# Substitutions in a minibinder against RimP

The target is ribosome maturation factor RimP from Synechococcus.

Target sequence: MTHALIPTIRNHAEAAAGSLALVVSDVAIQAHRQPLAVVVAIRRMDGGDVSIVDCEKLSHRLGVLLDEAELFAAAFTLEVSSPGLSENLVSDRDFRSFRGFPVDLHYQRQGHRSVIRGTLMGRDENVVWLNRRGRITRVARGDVLRVRLTTGEFG

Starting binder sequence: MKMKEKEVEIVLEDGSKVTMRPRRPVGFPPPEAVVRMENPKKLSEKDQKRYLEEAEEFFKWIKED

Predicted structure:
Amino acid sequence: MTHALIPTIRNHAEAAAGSLALVVSDVAIQAHRQPLAVVVAIRRMDGGDVSIVDCEKLSHRLGVLLDEAELFAAAFTLEVSSPGLSENLVSDRDFRSFRGFPVDLHYQRQGHRSVIRGTLMGRDENVVWLNRRGRITRVARGDVLRVRLTTGEFG
Amino acid sequence: MKMKEKEVEIVLEDGSKVTMRPRRPVGFPPPEAVVRMENPKKLSEKDQKRYLEEAEEFFKWIKED
Repeated sequence: MTHALIPTIRNHAEAAAGSLALVVSDVAIQAHRQPLAVVVAIRRMDGGDVSIVDCEKLSHRLGVLLDEAELFAAAFTLEVSSPGLSENLVSDRDFRSFRGFPVDLHYQRQGHRSVIRGTLMGRDENVVWLNRRGRITRVARGDVLRVRLTTGEFG
Repeated sequence: MKMKEKEVEIVLEDGSKVTMRPRRPVGFPPPEAVVRMENPKKLSEKDQKRYLEEAEEFFKWIKED
């Protein structure tokens, strides 16, 4: 659901980000959370990796702007993070580092998108494979759209 | 296997909190993180310094793995 204040918040976020050589990737309002959460994702202008220091600087500057704008009658929370509404695994390093982690594997076959969940076992040039309840599932790498970490609960 | 996690919490002068946590497990390059600030507002110079220092320390910690 799109909140009416998102354009206003995006304008403030873009102003704060520009002075820090950051780019706003996404702005969302999670009105179902208590307190309400304003969520801002950022990228670096230079294409480099966003650091927590980048997030600190943006959160402080944006926080001042939002406070001064008095957009919310009640308390709210501001979240700032690197971009990606998903924590996609991309590089071979990602697939090695996250072996044993729960993932959602998004794939496409004949134009139909599907998602399967399992424990990442690995990827080579041809195949991504998961452990699903003790069974190994193989998906052709050419069919894979993305592999995302499923933020797991502690075991 | 379990994901390594760390969450740092800073309690500001007015009692509100700022938290920092990795968006991905510790040691996963490139490092990514999430900052959550309660009741965002202009921070005192003391709180600004604390926040920046903790963010820098957190960043070093993430990269050390």

All structures and binding outcomes here are computed predictions, not measurements.

## Phe28Arg and Glu32Pro

Problem: Are Phe28Arg and Glu32Pro likely to make the binder stickier toward RimP?

Solution: No, the pair is predicted to be far less sticky. In the parent sequence, loop residue Phe28 rests against target Phe98, and strand residue Glu32 hydrogen-bonds to target Ser82. The mutant has no reliable placement. Charging a nonpolar contact or putting proline in a strand could each be responsible.

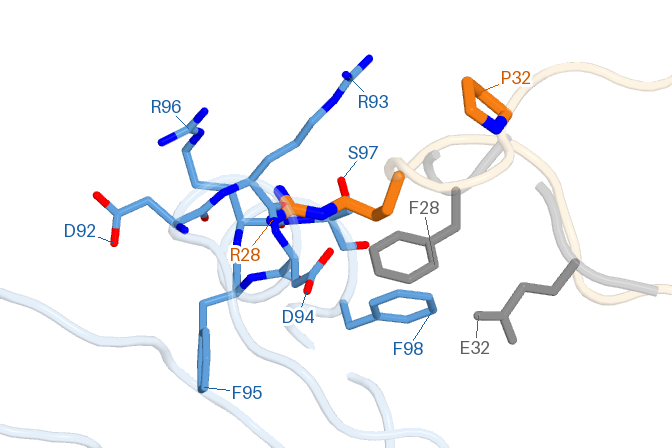
Phe28Arg and Glu32Pro are overlaid on the parent's pose near target Asp92 to Phe98, with old side chains gray, new ones orange and target residues blue. Only one of the repeated predictions is pictured each time, with dashes for its possible hydrogen bonds; the discussion ignores those that don't recur across predictions.

## Glu56Phe

Problem: Describe how the Glu56Phe mutant binds compared with the parent sequence.

Solution: It is predicted to bind more weakly. Binder Glu56, on the helix, only grazes target Val53, and the mutant cannot be placed with confidence. So slight a contact does not explain the loss.

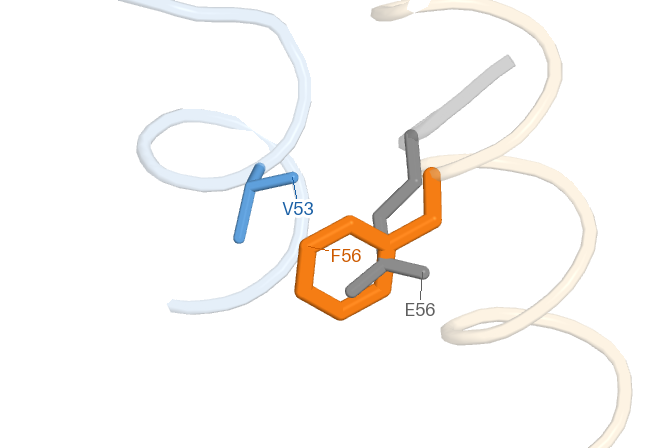
Glu56Phe is shown with target Val53.

## Glu38Lys

Problem: Does Glu38Lys represent an improvement in binding?

Solution: No, a large regression is predicted. Binder Glu38, in the third strand, merely brushes target Phe76 and Thr77, yet lysine leaves the binding arrangement uncertain. Charge reversal may matter, but the contacts offer no explanation.

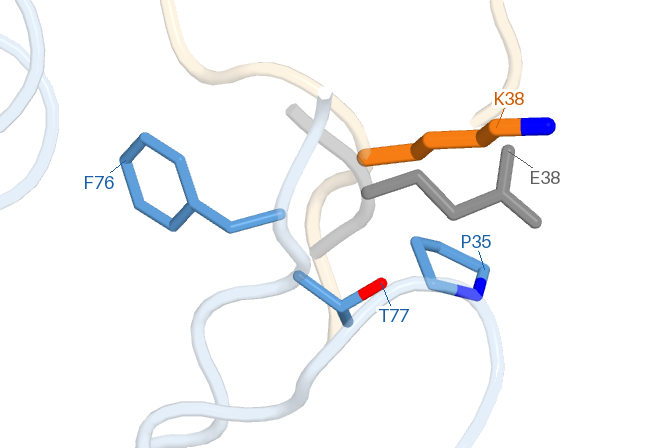
Glu38Lys is shown with target Pro35, Phe76 and Thr77.

## Met3Ile and Met37Gln

Problem: Do Met3Ile and Met37Gln together tend to improve or spoil binding?

Solution: They are predicted to spoil it. Binder Met3, in a loop, hardly reaches target Gly152, while strand residue Met37 shares a backbone hydrogen bond with target Leu78. No dependable complex emerges. Polar glutamine may suit this strand less well, though neither substitution is tested alone.

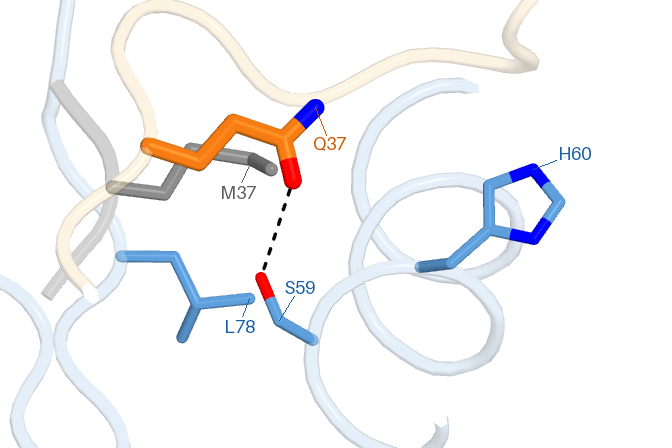
Met37Gln is shown with target Ser59, His60 and Leu78.

## Asn39Trp

Problem: Is Asn39Trp likely to make the binder stickier?

Solution: No, the mutant is expected to be much less sticky. Binder Asn39, in the loop after the third strand, bonds backbone to backbone with target Phe76. Tryptophan yields no trustworthy placement, perhaps because its bulk disturbs the loop shape behind that bond.

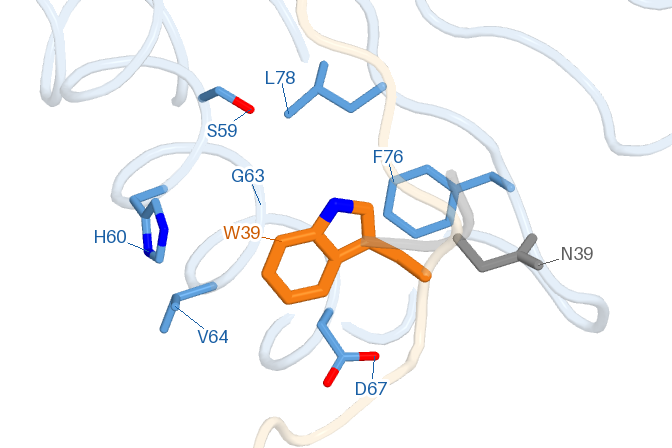
Asn39Trp is shown with target residues including Gly63, Phe76 and Leu78.

## Phe58Leu

Problem: How does the Phe58Leu mutant bind compared with the parent sequence?

Solution: It is predicted to bind more tightly. Both side chains reach from the binder's helix to target Ile52. Elsewhere, hydrogen bonding to target Ser82 passes from binder Glu32 to the backbone of binder Ala33, and binder Pro30 trades target Asp49 for Leu85. The smaller leucine may let the strand settle better while still covering Ile52. This mutant becomes the parent sequence.

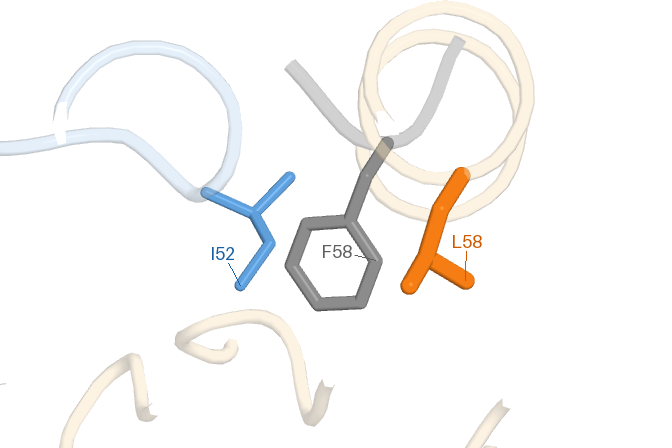
Phe58Leu is shown with target Ile52.

## Phe28Leu and Asn39Tyr

Problem: Does combining Phe28Leu with Asn39Tyr improve binding?

Solution: No, the computed result is a large regression. In the new parent, Phe28 lies against target Phe101, and Asn39 retains its backbone bond to target Phe76. The mutant's position is unresolved, and this pair alone cannot show which loop substitution is responsible.

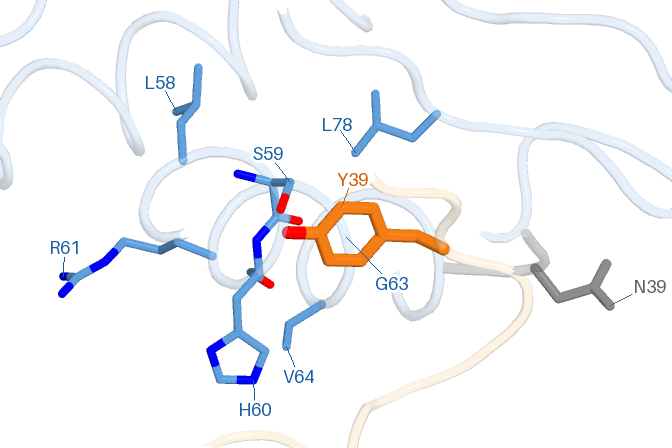
Asn39Tyr is overlaid on the parent's pose near target His60, Gly63 and Leu78.

## Asn39Tyr

Problem: Does Asn39Tyr alone tend to improve or spoil binding?

Solution: It is predicted to spoil it badly. The parent's backbone bond to target Phe76 gives way to an uncertain arrangement, even with binder Phe28 intact. Since tryptophan fares similarly, this loop position probably cannot accommodate a large aromatic ring.

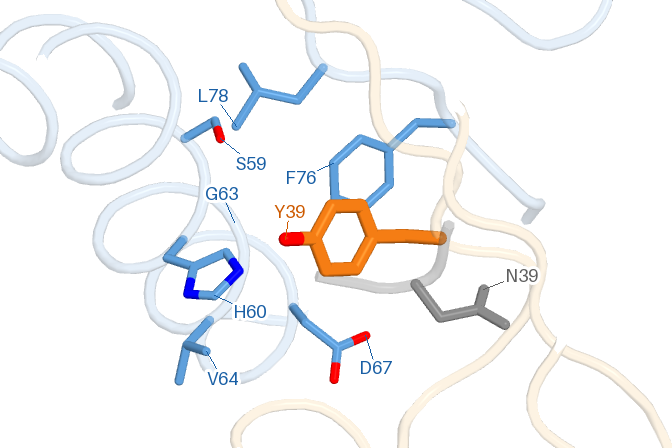
Asn39Tyr is shown with target residues including Gly63, Asp67 and Phe76.

## Lys42Glu

Problem: Is Lys42Glu likely to make the binder stickier?

Solution: No, predicted binding is about unchanged. Either side chain leans from the binder's loop onto target Val64, suggesting that this nonpolar contact is indifferent to the sign of the charge. The parent keeps lysine.

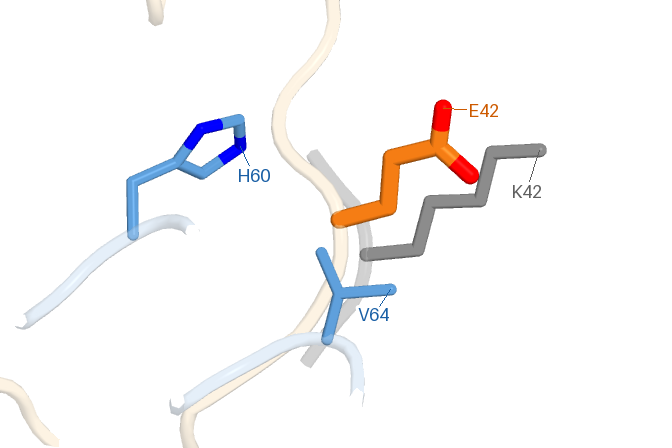
Lys42Glu is shown with target His60 and Val64.

## Phe28Val and Val35Ser

Problem: Describe how the mutant with Phe28Val and Val35Ser binds relative to the parent sequence.

Solution: It is modelled as binding far more weakly. Binder Phe28 touches target Phe101, while binder Val35, in the third strand, nestles against target Ile52 and Cys55 and pairs its backbone with Val80. The mutant finds no convincing fit. Small, polar serine plausibly weakens this hydrophobic patch, but Phe28Val may contribute.

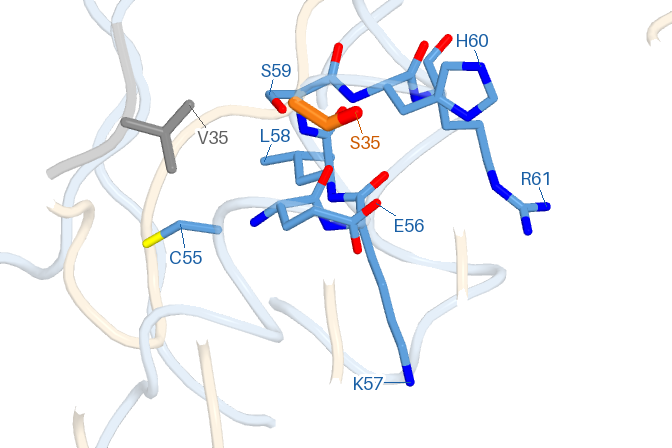
Val35Ser is overlaid on the parent's pose near target Cys55 to Arg61.

## Leu43Gln

Problem: Does Leu43Gln represent an improvement in binding?

Solution: No, a large regression is expected. Glutamine keeps this loop position's contact with target His60, but binder Pro40 loses target Leu78 and binder Lys42 loses target Val64. Hydrophobic leucine may therefore brace the whole loop against RimP.

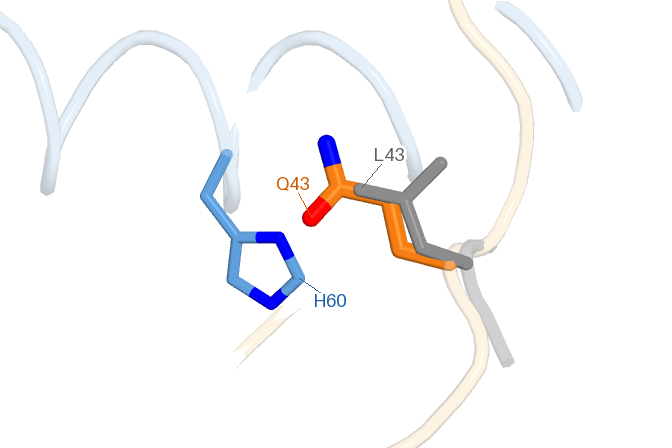
Leu43Gln is shown with target His60.

## Pro22Val and Tyr51Leu

Problem: Do Pro22Val and Tyr51Leu together tend to improve or spoil binding?

Solution: They are predicted to improve it greatly. Valine, in the binder's second strand, keeps proline's contact with target Ile52. Leucine, on the helix, stays against target Glu56 but gives up tyrosine's hydrogen bond to target Ser59. Binder Met20 and Val35 now reach target Glu56, and Val35 also meets Ser59. Meanwhile, binder Pro30, Lys42 and Leu52 lose their packing against target Leu85, Val64 and Glu56, respectively.

Valine may regularize the strand, and leucine may allow a closer approach, but their contributions cannot be separated. Both enter the parent sequence.

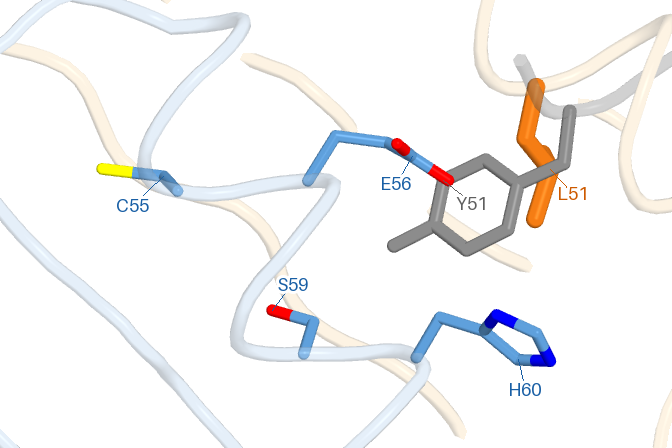
Tyr51Leu is shown with target Cys55, Glu56, Ser59 and His60.

## Phe59Val

Problem: Is Phe59Val likely to make the binder stickier?

Solution: Yes, the mutant is predicted to be stickier. On the binder's helix, phenylalanine touches target Ser51 and Val53. Valine keeps only Val53, while binder Ala55 gains target Ile52, so removing bulk may let the helix sit closer. Phe59Val is carried forward.

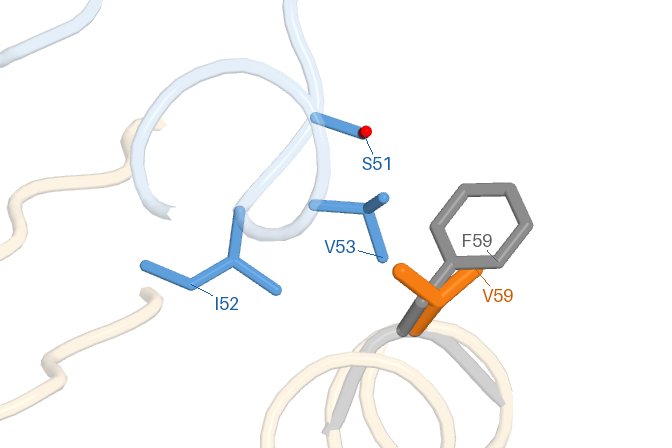
Phe59Val is shown with target Ser51, Ile52 and Val53, with the parent overlaid on the new pose.

## Leu52Phe

Problem: How does the Leu52Phe mutant bind compared with the parent sequence?

Solution: It is predicted to bind about equally well. Both side chains at this binder helix position only skim target Val53, Glu56 and Lys57, so the ring apparently adds little. The parent keeps leucine.

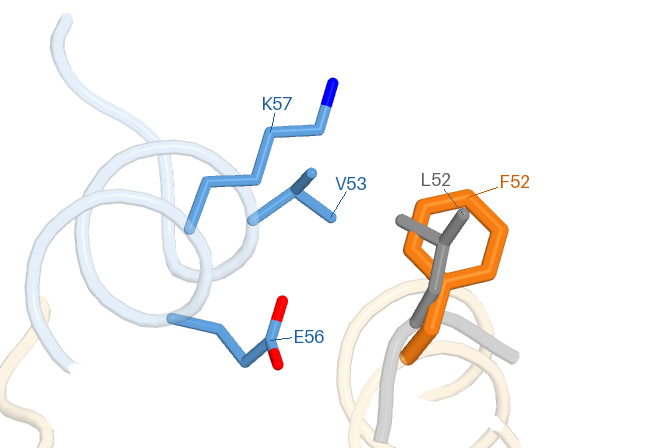
Leu52Phe is shown with target Val53, Glu56 and Lys57.

## Glu32Pro

Problem: Does Glu32Pro alone represent an improvement in binding?

Solution: No, a regression is predicted. Binder Glu32 lies against target Leu85, whereas proline touches target Ser82. Proline restricts the backbone and lacks an amide hydrogen, which may distort the third strand here and in the earlier pairing with Phe28Arg.

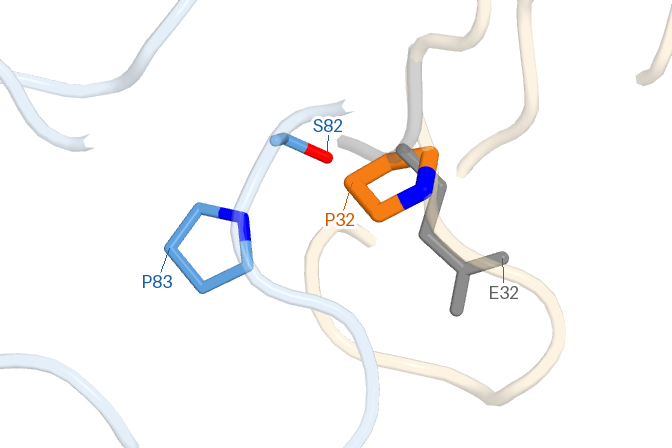
Glu32Pro is shown with target Ser82 and Pro83, with the parent overlaid on the new pose.

## Val35Glu and Leu51His

Problem: Do Val35Glu and Leu51His together tend to improve or spoil binding?

Solution: They are expected to spoil it severely. Binder Val35 contacts target Ile52, Cys55, Glu56 and Ser59 and bonds to the Val80 backbone, while binder Leu51 meets target Glu56. The mutant has no credible placement. Burying glutamate beside that acidic residue is probably costly, although histidine may share the blame.

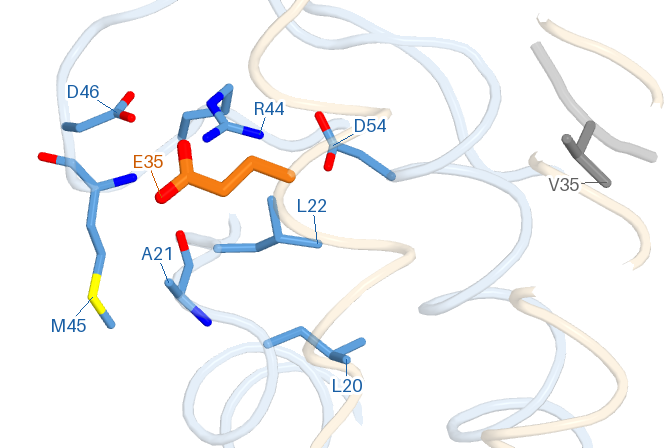
Val35Glu is overlaid on the parent's pose near target Leu20, Arg44 and Asp54.

## What RimP wants from a binder

The best design carries Pro22Val, Tyr51Leu, Phe58Leu and Phe59Val, and is predicted to bind far better than the start.

Final binder sequence: MKMKEKEVEIVLEDGSKVTMRVRRPVGFPPPEAVVRMENPKKLSEKDQKRLLEEAEELVKWIKED

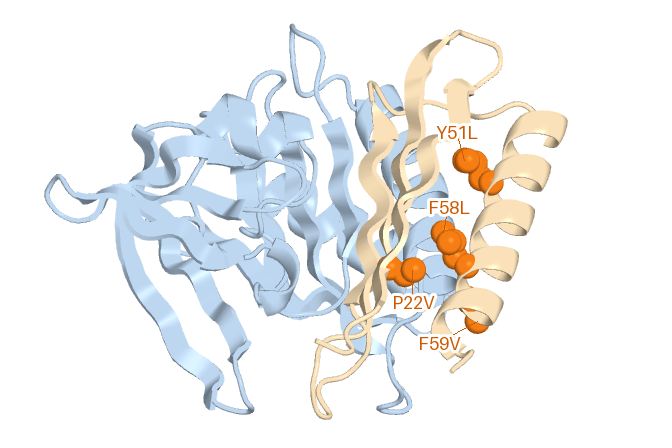
The final complex shows RimP in pale blue and the binder in pale orange, with side chains that differ from the start as orange spheres.

The predictions favor a binder that pairs backbones with RimP, joining binder Ala33, Val35, Met37 and Asn39 to target Ser82, Val80, Leu78 and Phe76. Alongside, they favor nonpolar side chains of modest bulk against the target helix around Ile52, Val53 and Glu56, supplied by binder Met20, Val22, Val35, Leu51, Ala55, Leu58 and Val59. Smaller aliphatic residues outperform phenylalanine at binder positions 58 and 59, and leucine outperforms glutamine at 43, facing target His60.

They disfavor proline at binder position 32, lysine at 38, large aromatics at 39 and phenylalanine at 56. Polar replacements at 35 and 37 also look risky, though that evidence comes only from paired substitutions. Binder positions 42 and 52 tolerate the substitutions tried without predicted gain.